# Swapping Side Chains in a Nanobody Against a DUF3617 Family Protein

An arginine stands out on the mostly stranded face of the target, a DUF3617 family protein from Sphingomonadales. It is positively charged, and it has histidines, a glutamine and a glycine for company. A binder here has to satisfy that charge while also covering greasier ground nearby. The binder is a nanobody, a single antibody domain that reaches its target mainly through three loops, CDR1 to CDR3.

Target sequence: MTHWIALPIALLALLAVPGHTQNPQPGAMPALATVEPGQWFLKSRTSASGNRSVCVQDVRALLQVVHGTAACNRFVIANSARETTVHYTCPGSGHGRTTIKVETARLIQIESQGIVKQEPFAVEFEARRTGECKVAARAALR

Starting nanobody: DVQLQASGGGSVQAGGSLRLSCVASQNIFRHNVMGWYRQVPGSQRERVALIFDGYTDYAGSVEGRFTISRDNAKNSIYLQMNNLKPEDSAVYYCRAVGRPDYWGQGTQVTVSS

The two are predicted to dock like this:
Amino acid sequence: MTHWIALPIALLALLAVPGHTQNPQPGAMPALATVEPGQWFLKSRTSASGNRSVCVQDVRALLQVVHGTAACNRFVIANSARETTVHYTCPGSGHGRTTIKVETARLIQIESQGIVKQEPFAVEFEARRTGECKVAARAALR
Amino acid sequence: DVQLQASGGGSVQAGGSLRLSCVASQNIFRHNVMGWYRQVPGSQRERVALIFDGYTDYAGSVEGRFTISRDNAKNSIYLQMNNLKPEDSAVYYCRAVGRPDYWGQGTQVTVSS
Repeated sequence: MTHWIALPIALLALLAVPGHTQNPQPGAMPALATVEPGQWFLKSRTSASGNRSVCVQDVRALLQVVHGTAACNRFVIANSARETTVHYTCPGSGHGRTTIKVETARLIQIESQGIVKQEPFAVEFEARRTGECKVAARAALR
Repeated sequence: DVQLQASGGGSVQAGGSLRLSCVASQNIFRHNVMGWYRQVPGSQRERVALIFDGYTDYAGSVEGRFTISRDNAKNSIYLQMNNLKPEDSAVYYCRAVGRPDYWGQGTQVTVSS
């Protein structure tokens, strides 16, 4: 009964893996780690009326532009150094699948399709970082 | 040019079933959202069912009675319609959502009481 002596301690070492930037845990998106936060202009590939400018504090918000600030659950379908494809579900508000292709830290391609509030959508953007976000979006309106 | 061909409509007694089919020509694989819509004369088309990556969305009036499905290898979607009611009578159109947006020609469904 003495041949197992130190085995319990090895299991505790597995518990010491906290989250890191660039960590290898499931759902990591290395392509987005290179993308700079800030003010972004999204140019629609099909219609100028679809153009929009957004303040991006967390670059993962670019995965769900059509659903905006809705609380969504994300599932990474495909992942590489320069590209990620994510399926996301937003309870009560629909679903989407977004592919982001990173060309540079300030230039990305976004393709997203899905359902928002029971209506289908299909959008494609060339997104470029244009500068810093405005502080306190409700303030001063600069 | 892509064509959507809807079929499987017809006349049925209330409580009956029909299965609609919609087949697309080649080059539809980028249209991830597909669906069925219906229209009665004098009204706008209304959403019946959508399918996206195996996820489905139904109008409240058909939920539990209709089932949408998709077979990508055949460029096809289907609508199984069970427990049909007279208010389900309409022209049914399939749609492939995207750029460009494609619509089928429609198939008539008539439910008699």

Residues are numbered sequentially along each chain. Both the structures and the binding outcomes described here come from computer prediction; none of them was measured in a laboratory.

The arginine is target R97. In the starting model, binder D53 in CDR2 forms a salt bridge with it. Around D53, binder F52 lies across target H95, G96, R97, Q113 and G114, Y55 covers target H87 and H95, and L50 rests on target I115. From CDR1, N32 makes a backbone H-bond to target Q113, and V33 sits against target G114 and P120. Framework R47 holds target Q118, while V97 and R99 in CDR3 touch target P120 and T46. This nanobody is the first template. Each design below is compared with the template of the moment, and replaces it only if predicted to bind better.

## 1. L50→N + Y55→I

This design swapped two CDR2 residues, L50→N and Y55→I, and the pair is predicted to be strongly deleterious. In the template, L50 packed on target I115 and Y55 on target H87 and H95. The model could not place either new side chain with confidence. Polar asparagine is probably a poor partner for I115, but the two swaps cannot be separated. The template stayed as it was.

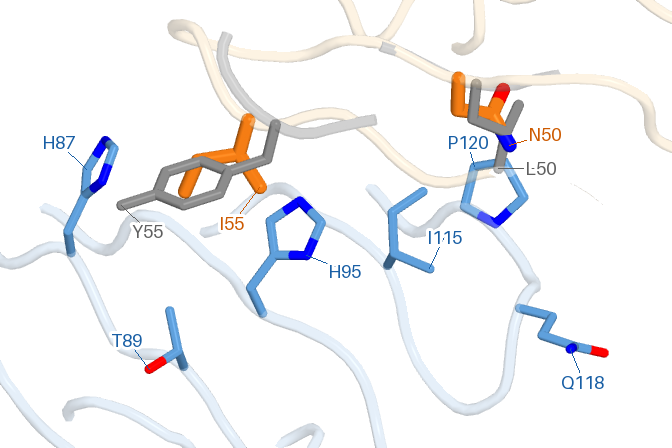
L50→N and Y55→I near target H87, H95, I115 and P120, with the old side chains in gray, the new ones in orange and the target's residues in blue. The close-ups each come from a single predicted structure, whose polar contacts are dashed; the text goes by what most predictions agree on, which may be fewer bonds.

## 2. L50→H + D53→A

Here L50→H was joined by D53→A, also in CDR2. The result is a much poorer predicted binder. Histidine replaced the leucine on target I115, and alanine, which has no charge, cannot keep the salt bridge to target R97. Neither new residue had a reliable modelled position. Losing the charge pair is a likely cost, though the histidine may share the blame. The template was kept.

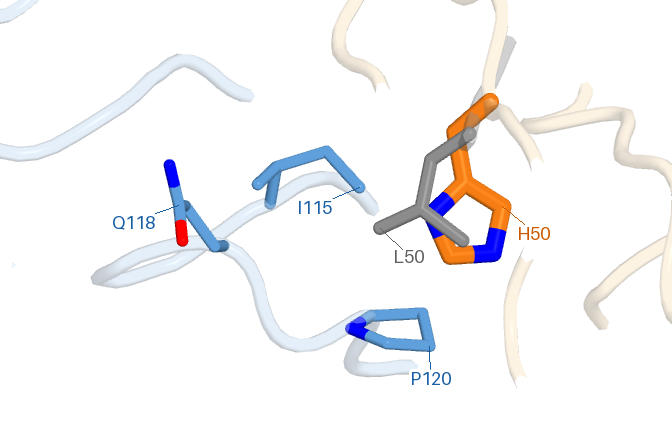
L50→H beside target I115, Q118 and P120.

## 3. L50→A

L50→A was tested alone, and the predicted effect is strongly negative. Alanine is nonpolar like leucine but much smaller, and its placement against target I115 was uncertain. Because nothing else changed, this design isolates the position: trimming the leucine is enough to do the predicted damage, probably by giving up hydrophobic contact. The template did not change.

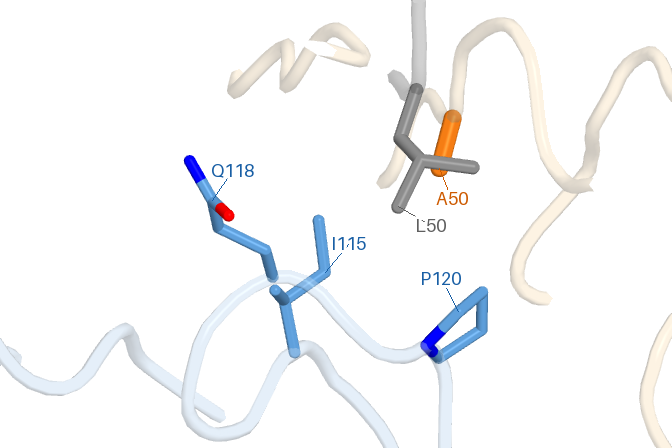
L50→A beside target I115, Q118 and P120.

## 4. N32→A + L50→F

With N32→A in CDR1 and L50→F in CDR2, the design is predicted to be deleterious, though less severely than the previous one. N32 had made its H-bond to target Q113 through its backbone, and L50 had packed on target I115. Neither replacement was placed confidently. Phenylalanine is hydrophobic but bulkier than leucine, so size may matter at position 50 as well as greasiness; the N32 swap clouds that reading. The template remained.

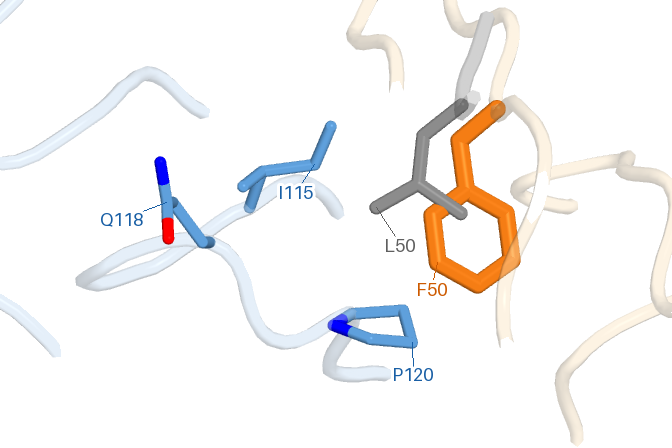
L50→F beside target I115, Q118 and P120.

## 5. H31→F + Y55→H

The swaps H31→F in CDR1 and Y55→H in CDR2 are together predicted to be about neutral. H31 had only grazed target Q113, and F31 made no lasting contact. H55 kept the packing on target H95 but lost H87, while the unchanged F52 gained packing on target I115. Those small losses and gains may roughly cancel. With no predicted advantage, the design was not adopted.

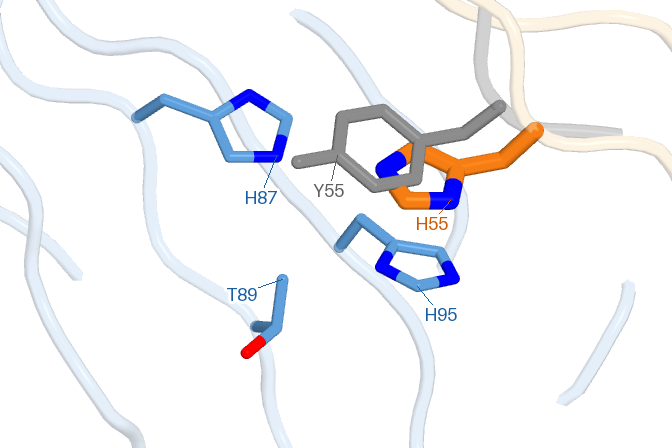
Y55→H near target H87, T89 and H95.

## 6. D57→V

D57→V, near the end of CDR2, is predicted to be strongly beneficial. D57 had come only marginally close to target I115 and Q118; V57 packed on both. An uncharged, hydrophobic side chain probably suits I115 better than an aspartate does. Elsewhere, H31 packed on target R97, V33 gained a backbone H-bond to target Q113, and R47 formed a salt bridge with target E119. V57 was carried forward in the new template.

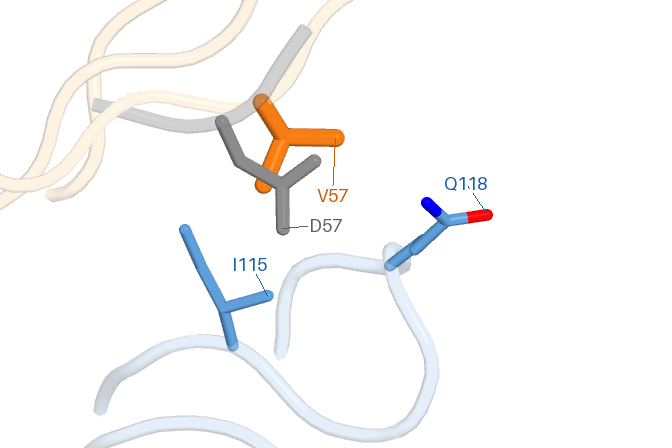
D57→V beside target I115 and Q118.

## 7. H31→R

Added to the V57 template, H31→R made a better predicted binder. The direct contacts do not readily explain it. H31 had packed on target R97 and made an H-bond to it, whereas R31 only skimmed R97 and Q113, and V33 lost its backbone H-bond to Q113. The one clear gain was an H-bond from Y55 to target H87, which may have helped. R31 joined V57 in the template.

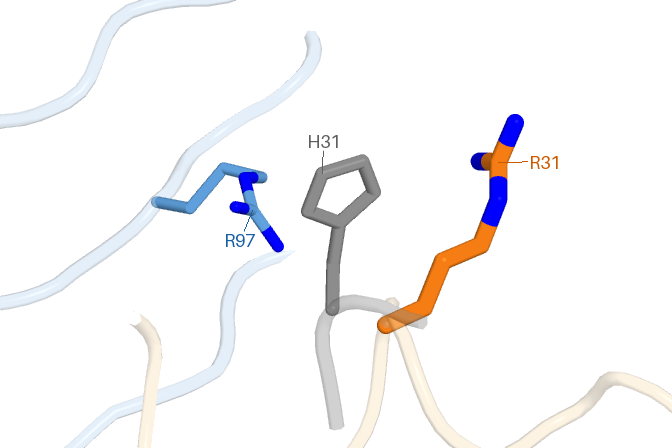
H31→R near target R97.

## 8. V33→Q

V33→Q, in CDR1, is predicted to be strongly deleterious, even though it added H-bonds. Q33 bonded to target Q113 through its backbone and to the backbone of target G114 through its side chain, and it still packed on P120. R31 also gained a backbone H-bond to Q113. Against that, F52 lost its packing on target G96 and I115. Placing a polar side chain where a hydrophobic one had been may cost more than the new bonds return. V33 stayed.

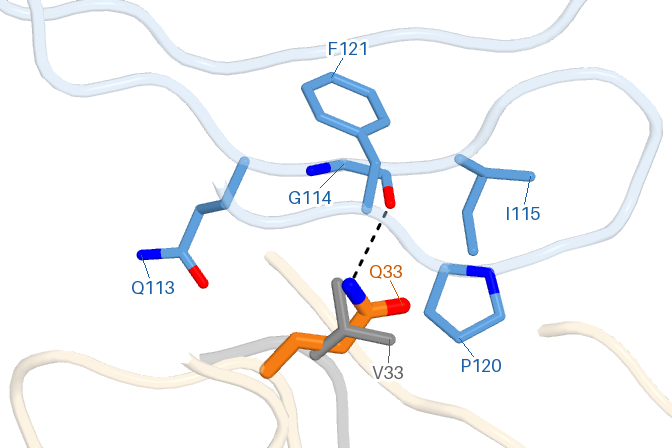
V33→Q near target Q113, G114, I115, P120 and F121.

## 9. V57→W

The swap V57→W put a much larger side chain at position 57, and the predicted effect is strongly negative. V57 had packed on target I115 and Q118; the model gave W57 no dependable position. Tryptophan is also largely hydrophobic, so its bulk is the more likely problem. The template kept its valine.

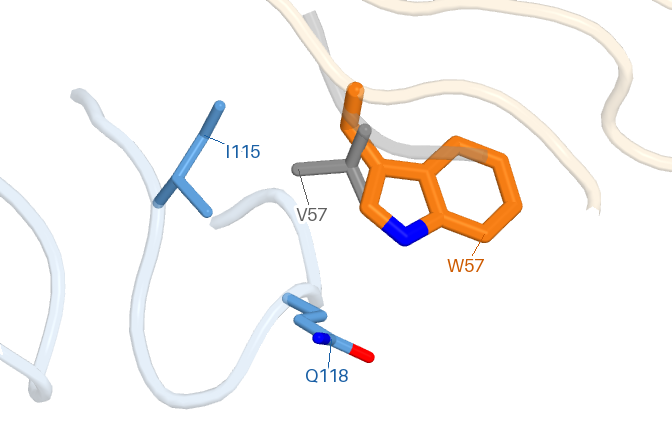
V57→W beside target I115 and Q118.

## 10. Y55→L

Y55→L is predicted to be deleterious. Y55 had packed on target H87 and H95 and formed an H-bond to H87. L55 kept only the packing on H95, although D53 picked up some contact with H87. Leucine has neither an aromatic ring nor a polar group, which plausibly explains the weaker hold on the histidines. Y55 was retained.

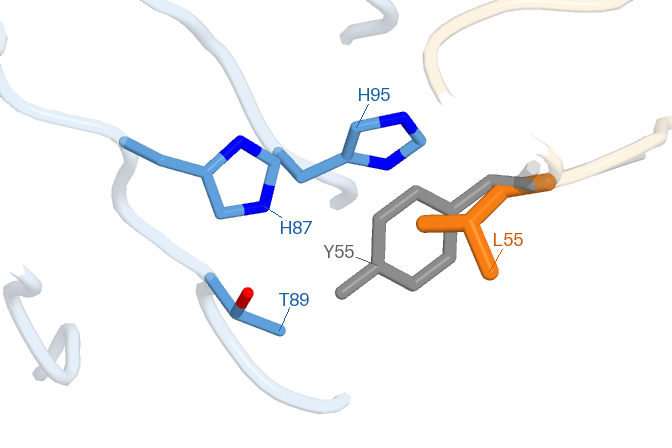
Y55→L near target H87, T89 and H95.

## 11. F52→K + R99→Y

This design combined F52→K in CDR2 with R99→Y in CDR3, and it is a far poorer predicted binder. F52 had packed on target G96, R97, Q113, G114 and I115; K52 packed only on Q113. R99 had packed on target T46 and formed a salt bridge with target E124; Y99 packed on T46 and A122 without the charge pair. Both losses could matter, and the design does not divide them. The template was unchanged.

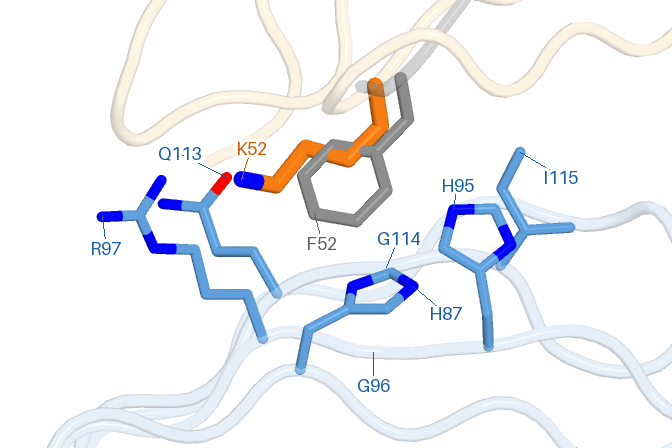
F52→K near target H95, R97, Q113, G114 and I115.

## 12. Y55→T

With Y55→T, the design is predicted to be deleterious. T55 still packed on target H95, but both the packing on H87 and the H-bond to it were gone. R31 gained a backbone H-bond to target Q113, evidently without making up the difference. Threonine is polar yet much smaller than tyrosine, so lost reach is a reasonable explanation. The template held.

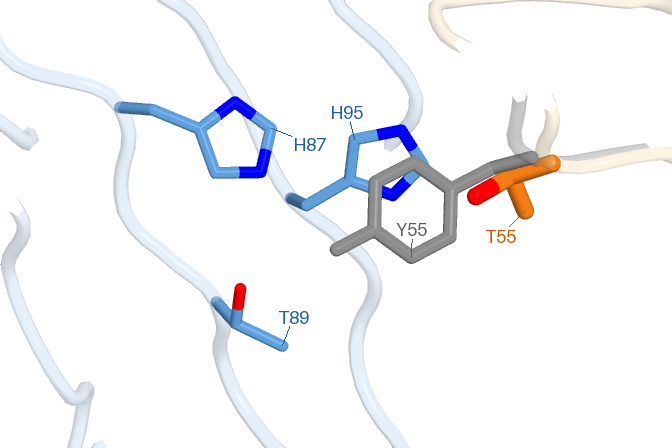
Y55→T near target H87, T89 and H95.

## 13. R30→Y + V97→L

R30→Y in CDR1 and V97→L in CDR3 together gave a strongly negative predicted effect. The contacts do not explain it. R30 had only brushed target R97, and Y30 had no steady contact. L97 kept the packing on target P120 and added F121 and A122, while V33 gained a backbone H-bond to target Q113. More contact did not mean better predicted binding. Neither swap was kept.

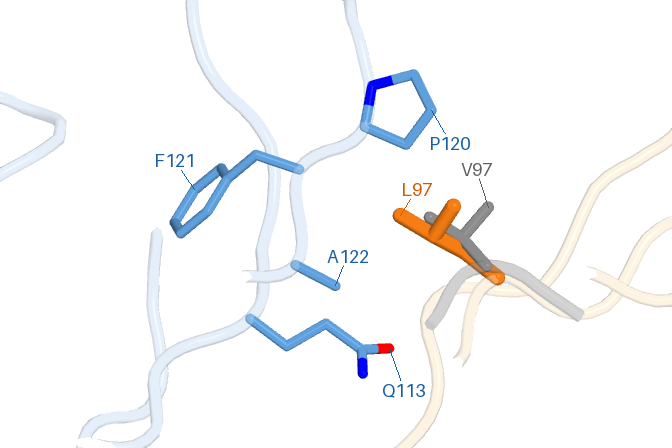
V97→L near target Q113, P120, F121 and A122.

## 14. Y55→S + P100→R

Y55→S in CDR2, paired with P100→R in CDR3, is predicted to be beneficial. S55 packed on target H95 but lost both contacts with H87, and R100 made no steady contact, just like the proline before it. Around them, R31 formed a salt bridge with target E111, R47 packed on Q118 and D53 packed on H87, while F52 lost G96 and R99 lost T46. The new charge pair may contribute, but the credit cannot be assigned to either swap. S55 and R100 joined V57 and R31 in the template.

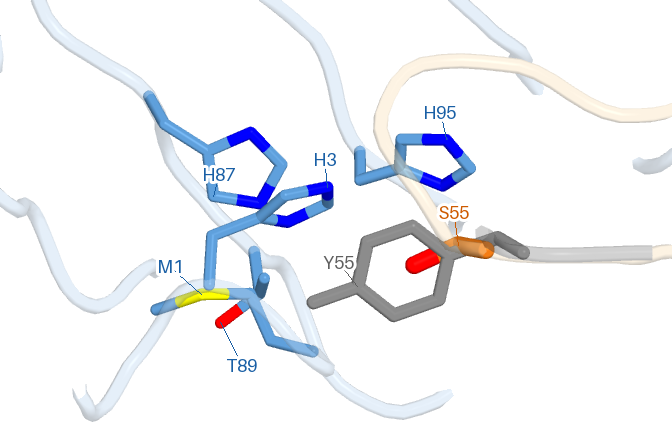
Y55→S near target H87, T89 and H95.

## 15. R30→S

R30→S is predicted to be about neutral. Both R30 and S30 made the same backbone H-bond to target R97. Since that bond does not use the side chain, changing the side chain would be expected to matter little. The template kept R30.

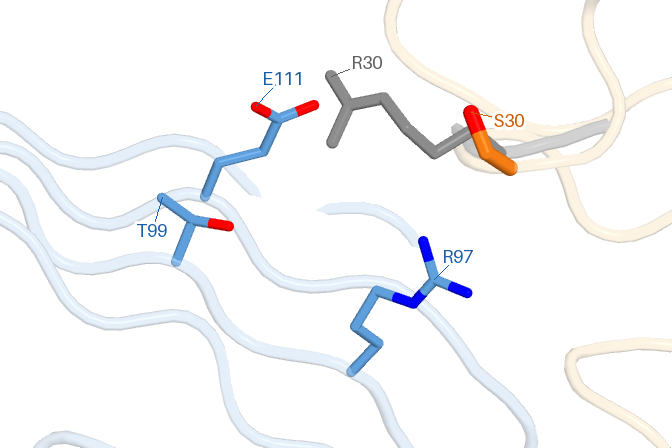
R30→S near target R97, T99 and E111.

## 16. F52→H + S55→K

Two CDR2 swaps, F52→H and S55→K, gave a better predicted binder. H52 kept the backbone H-bond to target H95 and added one from its side chain, along with packing on H95. It held Q113 and G114 but gave up R97 and I115. K55 packed on target H87 as well as H95, where S55 had reached only H95. R30 lost its backbone H-bond to R97. Histidine is both aromatic and polar, which may suit H95, but the two swaps were not tested apart. Both were carried forward.

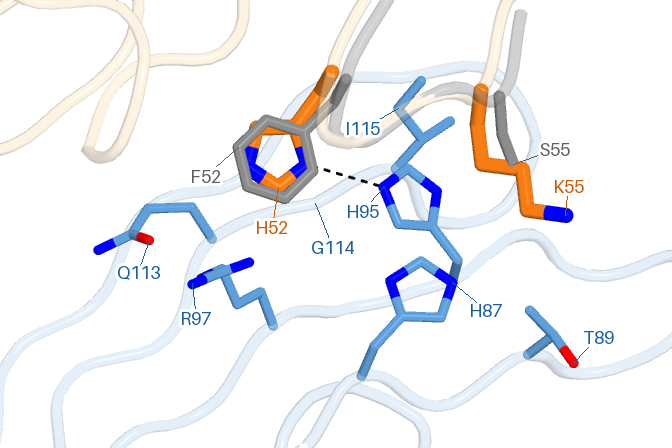
F52→H and S55→K near target H87, H95, R97, Q113, G114 and I115.

## The Best Design

The last template is the best predicted binder overall, and is predicted to be far better than the starting nanobody. It carries H31→R, F52→H, Y55→K, D57→V and P100→R.

Final nanobody: DVQLQASGGGSVQAGGSLRLSCVASQNIFRRNVMGWYRQVPGSQRERVALIHDGKTVYAGSVEGRFTISRDNAKNSIYLQMNNLKPEDSAVYYCRAVGRRDYWGQGTQVTVSS

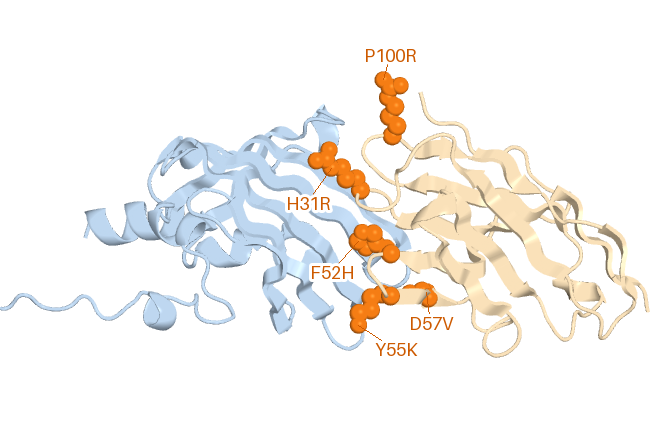
The whole final complex, with the target in pale blue, the binder in pale orange and the side chains that differ from the start as orange spheres.

## What This Target Wants From a Binder

The predictions favor a hydrophobic patch bordered by well-placed charges. Binder position 50 should stay leucine: alanine alone was much worse, and asparagine, histidine and phenylalanine all appeared in poorer designs. In the final model L50 packs on target I115, E119 and P120. Position 57 favors a compact hydrophobic residue, with valine better than either aspartate or tryptophan. Position 33 favors valine over glutamine, even when glutamine brings extra H-bonds.

For charge, D53 is worth keeping opposite target R97, though its removal was tested only alongside another swap. Arginine at position 31 was favored on its own, and in the final model it pairs with target E111. R47 and R99 form salt bridges with target E119 and E124, although R99 also lies near the like-charged target R45.

Position 55 depends on its surroundings. Leucine and threonine were poorer than tyrosine, yet serine and then lysine appeared in better designs alongside other swaps. Histidine at position 52 carries the same doubt, while lysine there was seen only in a much poorer pair. What to avoid is clearer: polar or undersized residues facing I115, excess bulk at position 57, and the assumption that more contacts must mean better predicted binding.